# Tuning a helical minibinder against a monooxygenase

The starting design is a 63-residue minibinder whose two helices lie against a mostly helical patch of its target, a monooxygenase. Every structure and binding outcome here is a prediction from a modeled interface, and none is measured.

Target sequence: MDSDLIVVGGGPVGAALGLLLPRHGLRAIVLEATEFPRDKPCGEGLLPSGARILQDLGVDLRAAGFPPLAGVRYRLGEAGRAGSALGRFSSGCGFGVRRLRLDAILAEKAGVRTGVRVTDVRTDPRGVAVETSQGQLRARAVIGADGLRSRVRDWLGWTHPPTGAARYGLVGHVHVPDLDWGEIRVTLLDEVEVYAAPAGPSELLVAVLGARGSLRRPGASVMDSYREFSARAHPELASADLTGRVWGAGPFAVRPGAVAGGRVFLAGDAAGFLDPLTGDAISAGLNQALALSGFLAHDLDSAPSRYRRWWAAQWRRRRFVSHLARTLTGSSHLAGRAMRGANRRPQALTSLLEVNDGSRPLWRIGLRDWAALGGFAARRS

Starting binder: MDYDDFEEKVYDALYAVLDLLEYYDKTFGDPSDEVIKQFFLTLAALQLIMKDYFEKYEEENDD

Backbone model:
Amino acid sequence: MDSDLIVVGGGPVGAALGLLLPRHGLRAIVLEATEFPRDKPCGEGLLPSGARILQDLGVDLRAAGFPPLAGVRYRLGEAGRAGSALGRFSSGCGFGVRRLRLDAILAEKAGVRTGVRVTDVRTDPRGVAVETSQGQLRARAVIGADGLRSRVRDWLGWTHPPTGAARYGLVGHVHVPDLDWGEIRVTLLDEVEVYAAPAGPSELLVAVLGARGSLRRPGASVMDSYREFSARAHPELASADLTGRVWGAGPFAVRPGAVAGGRVFLAGDAAGFLDPLTGDAISAGLNQALALSGFLAHDLDSAPSRYRRWWAAQWRRRRFVSHLARTLTGSSHLAGRAMRGANRRPQALTSLLEVNDGSRPLWRIGLRDWAALGGFAARRS
Amino acid sequence: MDYDDFEEKVYDALYAVLDLLEYYDKTFGDPSDEVIKQFFLTLAALQLIMKDYFEKYEEENDD
Repeated sequence: MDSDLIVVGGGPVGAALGLLLPRHGLRAIVLEATEFPRDKPCGEGLLPSGARILQDLGVDLRAAGFPPLAGVRYRLGEAGRAGSALGRFSSGCGFGVRRLRLDAILAEKAGVRTGVRVTDVRTDPRGVAVETSQGQLRARAVIGADGLRSRVRDWLGWTHPPTGAARYGLVGHVHVPDLDWGEIRVTLLDEVEVYAAPAGPSELLVAVLGARGSLRRPGASVMDSYREFSARAHPELASADLTGRVWGAGPFAVRPGAVAGGRVFLAGDAAGFLDPLTGDAISAGLNQALALSGFLAHDLDSAPSRYRRWWAAQWRRRRFVSHLARTLTGSSHLAGRAMRGANRRPQALTSLLEVNDGSRPLWRIGLRDWAALGGFAARRS
Repeated sequence: MDYDDFEEKVYDALYAVLDLLEYYDKTFGDPSDEVIKQFFLTLAALQLIMKDYFEKYEEENDD
């Protein structure tokens, strides 16, 4: 055995596993096909639960220069002129995390092996054989943390065909001198949502989210659409310089057929993805890394069943929050009602953000919070 | 009934309420404030069922 665990993929979740597993006395090898730094399309929001995990792993997010985020501001209409409401995080900060930098920092700390492409994963009575561009490695188990288009998931036949209407994103970064937002901003336009998050001191992530037909307007290039929607949401960005390329991303929704079986596990986007609107993917993946490392340390034979049960509970909560967010933001009428209620009772949005982050169970959203989300609020606290 | 099975059933009911809210909002040009209110009160009521069930589960496992 070359290791107890092999982790496929050196993004934040894979690197976090490389830091977590040794704390349990388990040897881990983390394999990454590329070199760092490298870029990936992402909303680049780290919710408070994920921030706590990285900080417990010895990553000082503030000292690394990642901007703290106090919450999420939802904005309605062109330039947000039809209304806005702020949901504050209640326990600690979120962070804007430029993936180009975050992934490199974590990979170095975890000792990720770069330039090693995994080409196959096979199980046998002795464990797992992982075929790579540099030869075979053997371990007791393997964790696929290889992203939204996970090859590990595909090789095991754990990828479901997509269902329903697909959503896509145009994702880029713009230079903003003296950027001081301190929050994620989600602007609801008729055709799309514009998700914008500080990712660095002068760098703003802007993602335009919608149906393919909304993002590909007749007679306009993808770049034209990206610039138009970005400027409609934030007019000050009309002349902003791009700091890199604009990425196409999607279709987003992925439900795995399984997240664990035998000696194979999935974590991060490889273990499923709902929608970028809720901004929870990195934090969810880090929570998966934390839970899975604990189950593996306890008992390798019971880890698949324990992880599947735990994952299913998280998935039900996350899916509901995603569905609620899409319902409210997909209608200017319902969005307007929710914003007015939240302005009278800010706790309603805070409670929803806590459920999204996993720090509040759904059944602890109070009646006043539900009423406010419907636009029926008298301020009581 | 397993706690996981019950939780899944409650989420299915919550999804159904949200789907009906979306349908109501899209289908009618001037949705009634009272009807919208009832949808959110229904979500709250389903949450109370879940709360009571999970409080009993926690008591049994704490003892």

Residues numbered up to 63 below belong to the binder, and those in the 300s to the target. On the first helix, acidic D4 and E7 meet R309 and R316, while Y11, L14, Y15 and L18 gather around F320. On the second, D33 pairs with R337, F40, L43 and A44 rest against W370, and Q47, M50, K51 and F54 line W363.

## 1. Positions 7, 33 and 44

Combining E to R at position 7, D to E at position 33 and A to G at position 44 ranks far lower than the start. R7 replaces a salt bridge to R316 with positive charge beside it, E33 only grazes R337, and G44 gives up most contact with W370. Glycine may also loosen the helix. Any of these could contribute.

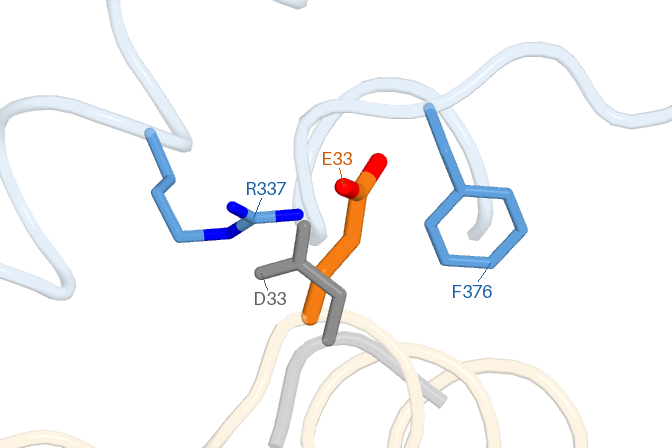
D to E at position 33 is shown near R337 and F376, with the old side chain gray, the new one orange and target residues blue. Throughout, dashed lines are the polar contacts of just the one model drawn; the description keeps to bonds found in a majority of the models.

## 2. Positions 7, 8 and 31

Together, E to G at position 7, E to M at position 8 and P to I at position 31 are expected to hurt. M8 still leans on R316, but G7 cannot form the salt bridge, and I31 has little of proline's contact with H333. The lost charge pairing is a plausible cause, though it is not isolated.

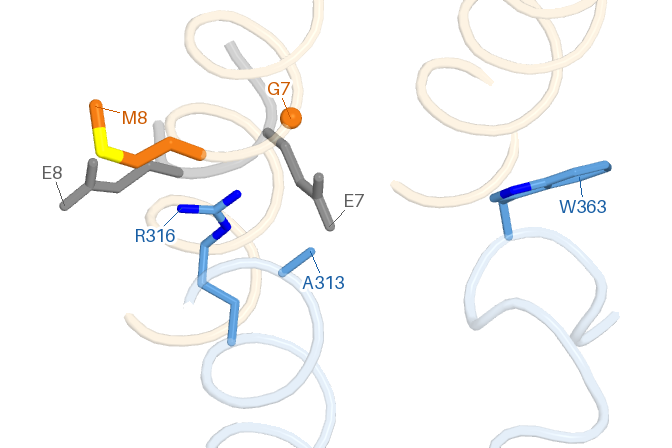
E to M at position 8 and E to G at position 7 appear with target A313, R316 and W363.

## 3. Position 36

I to D at position 36 is predicted to be damaging. Isoleucine lies against R337, whereas aspartate forms a salt bridge with it and a hydrogen bond to H333. Elsewhere, the D4–R316 bridge and D25–H333 hydrogen bond disappear. The new polar contacts may not repay these losses and the cost of stripping water from a charge.

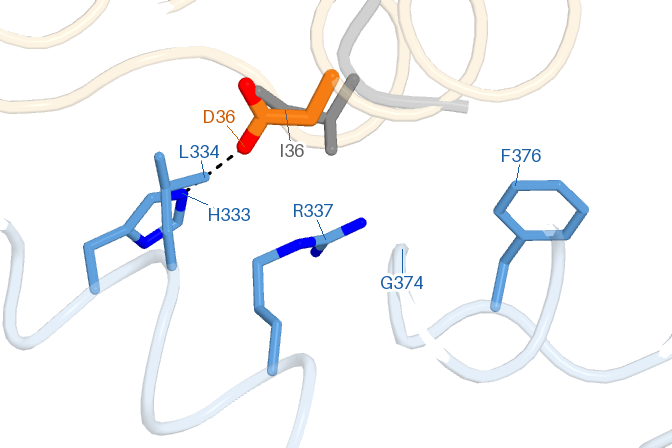
I to D at position 36 is shown among target H333, L334 and R337.

## 4. Positions 14, 33 and 54

With L to P at position 14, D to Y at position 33 and F to I at position 54, the design is predicted to bind far worse. The original residues contact F320, R337 and W363, respectively, but the variant cannot be placed reliably, so its contacts are unknown. Proline, a helix breaker, is one suspect. The start remains the running best.

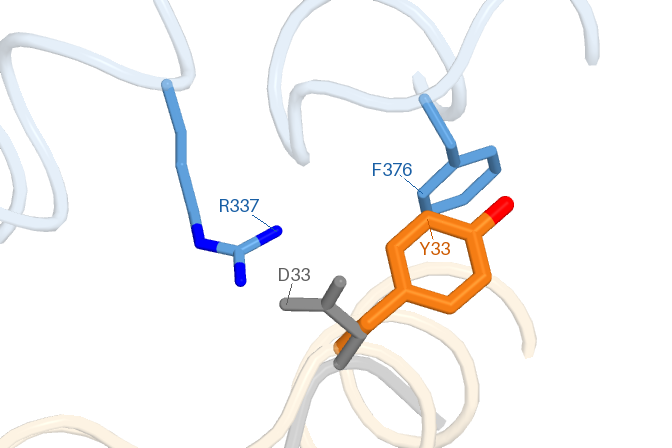
D to Y at position 33 appears beside target R337 and F376.

## 5. Position 47

Q to V at position 47 ranks higher and becomes the running best. Glutamine touches W363 and hydrogen-bonds to its backbone. Valine gives up that bond but nestles among L362, W363 and W370, suggesting that this greasy site suits a compact nonpolar side chain.

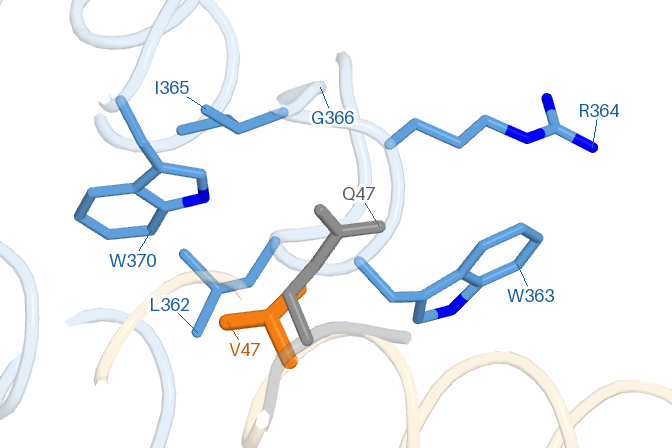
Q to V at position 47 is shown with target L362, W363 and W370.

## 6. Positions 25, 44 and 50

Adding D to E at position 25, A to Y at position 44 and M to I at position 50 is predicted to be advantageous, and all three join V47 in the running best. Y44 extends beyond W370 to G366 and L367. I50 rests on W363, where methionine had been only brushing L362. E25 keeps the hydrogen bond to S331 but leaves H333 and L334, while nearby E22 gains hydrogen bonds to H323 and T327. Broader coverage may explain the gain, but no single mutation can take the credit.

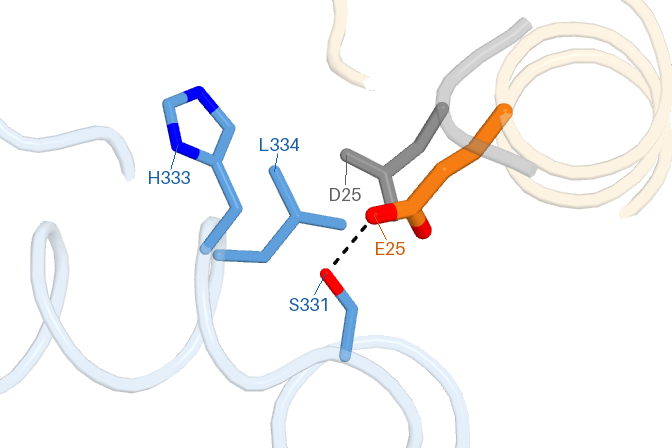
D to E at position 25 appears with target S331, H333 and L334.

## 7. Position 11

Y to H at position 11 is predicted to bind worse than the new running best. Tyrosine spans R316, R317, F320 and L362, while histidine reaches only R316. The smaller, more polar ring probably leaves this site underfilled.

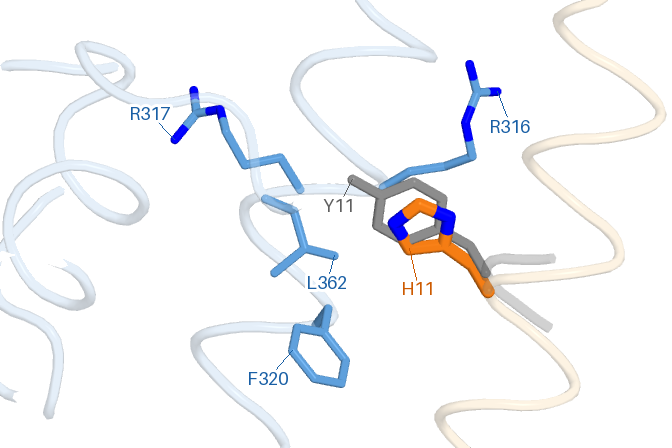
Y to H at position 11 is shown among target R316, R317, F320 and L362.

## 8. Position 14

L to A at position 14 ranks lower. Alanine still touches F320, but neighboring Y15 loses both that ring and its hydrogen bond to the R316 backbone. Leucine's bulk may help keep the surrounding cluster seated.

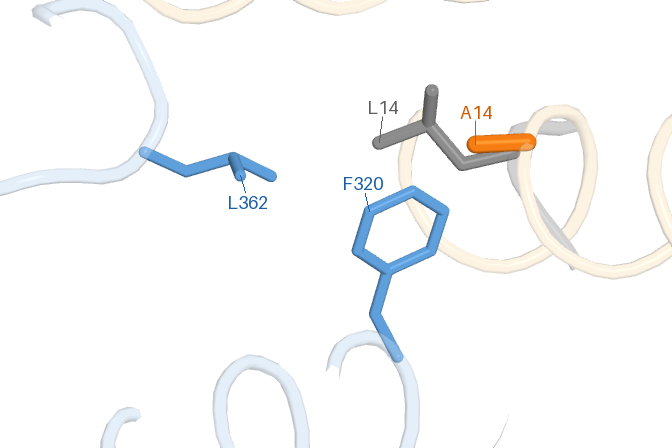
L to A at position 14 appears beside target F320 and L362.

## 9. Position 59

E to K at position 59 is predicted to be tolerated, with no clear gain, and is not kept. Neither residue makes lasting contact with the target, which likely explains why reversing the charge near the binder's end matters little.

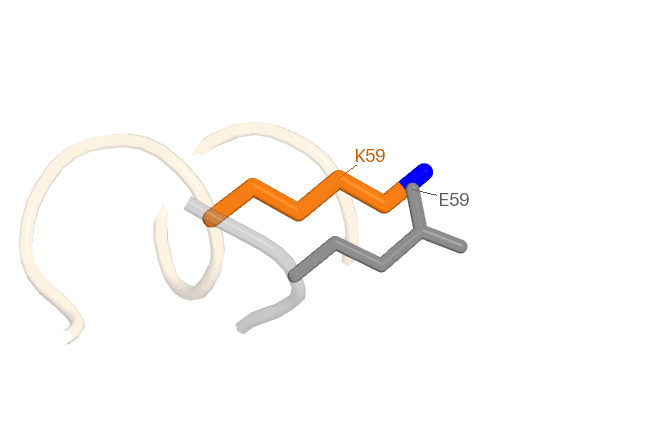
E to K at position 59 is shown with the old binder laid onto the new pose and no target residue close enough to draw.

## 10. Position 54

F to Y at position 54 ranks about the same, so phenylalanine stays. Both rings lie against W363, and the added hydroxyl appears to offer little.

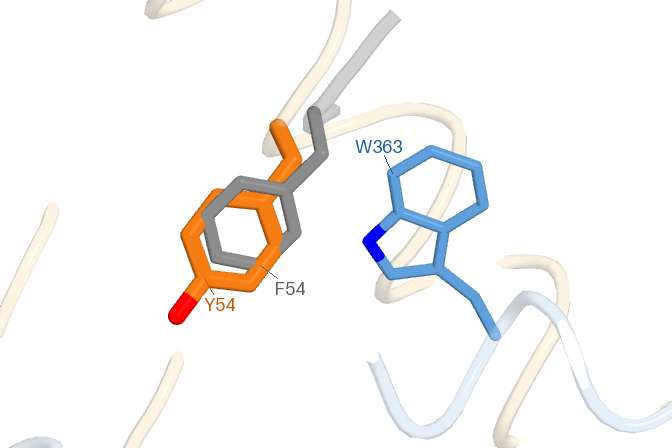
F to Y at position 54 appears next to target W363.

## 11. Positions 15, 44 and 57

The combination of Y to I at position 15, Y to A at position 44 and Y to W at position 57 is predicted to be roughly neutral and is not adopted. I15 loses the hydrogen bond to the R316 backbone, keeps R319 and F320, and adds H323. A44 retains only W370, and position 57 stays off the interface. A new D12–R319 salt bridge might offset the losses. In this combination, at least, the tyrosines seem replaceable.

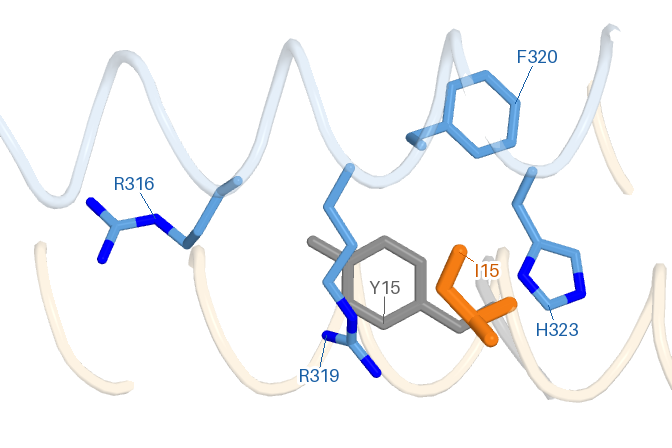
Y to I at position 15 is shown with target R316, R319, F320 and H323.

## 12. Position 47

V to F at position 47 is expected to hurt. Phenylalanine keeps valine's partners and also reaches F320, so the contacts alone do not explain the drop. The large ring may crowd a site that valine fills comfortably.

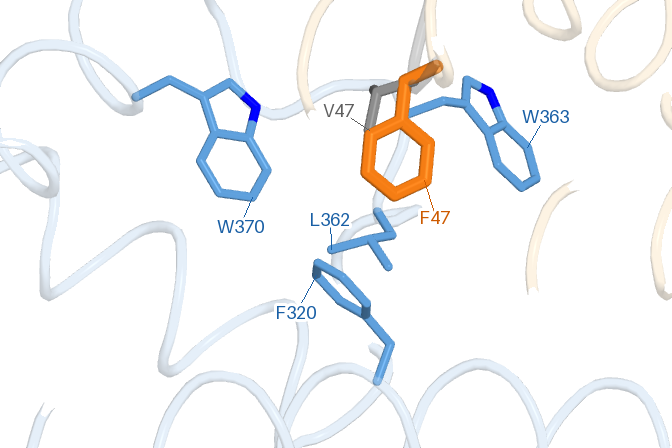
V to F at position 47 appears among target F320, L362, W363 and W370.

## 13. Position 25

E to R at position 25 ranks about level with the running best, which keeps E25. Arginine trades the S331 hydrogen bond for one to the G330 backbone and lies along S331 and L334, while E22 loses its hold on H323 and T327. These gains and losses may cancel.

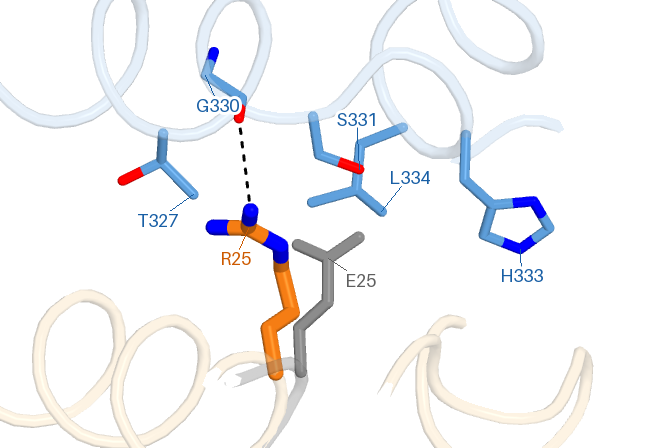
E to R at position 25 is shown near target G330, S331 and L334.

## 14. Positions 3, 11 and 41

Y to F at position 3, Y to H at position 11 and L to D at position 41 are together predicted to be severely damaging. No dependable bound arrangement emerges. Y3 has no steady target contact to lose, but H11 already ranks lower alone, and D41 puts a charge where leucine meets F376, which may compound the harm.

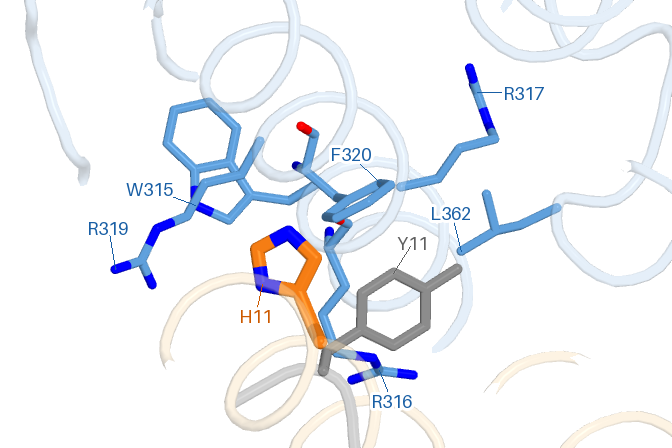
Y to H at position 11 appears near target R316, R317, F320 and L362, with the variant laid onto the earlier design's pose.

## The resulting binder

Design 6 is the overall best and ranks far higher than the start. It carries D to E at position 25, A to Y at position 44, Q to V at position 47 and M to I at position 50.

Final binder: MDYDDFEEKVYDALYAVLDLLEYYEKTFGDPSDEVIKQFFLTLYALVLIIKDYFEKYEEENDD

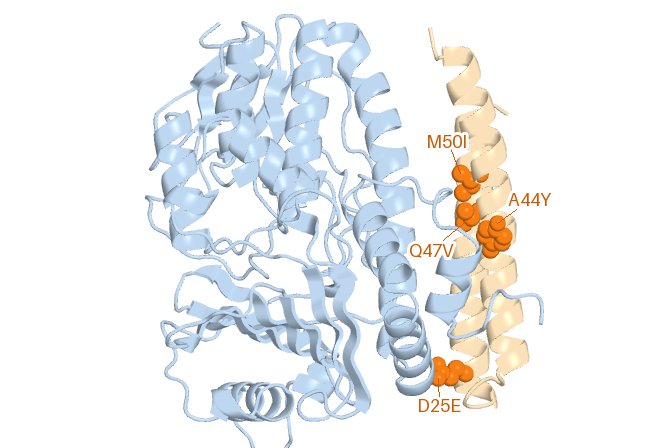
The final complex has the target pale blue, the binder pale orange and side chains that differ from the start as orange spheres.

## What this target wants

The predictions favor nonpolar coverage of the target's F320, W363 and W370. On the first helix, that means tyrosine at 11 and leucine at 14, backed by L18 and a sizable residue at 15. On the second, it means compact valine at 47, with F40, L43, Y44, I50 and either phenylalanine or tyrosine at 54 completing the face, and nonpolar I36 near L334 and R337.

Around this core, the favored design keeps acidic residues at 4, 7 and 33 opposite target arginines, while positions 25 and 59 accept either charge. The predictions argue against shrinking 11 or 14, placing a bulky ring at 47, or putting aspartate at 36. Combined mutations also suggest, less firmly, avoiding positive charge beside R316, charge against F376, and proline or glycine within the helices.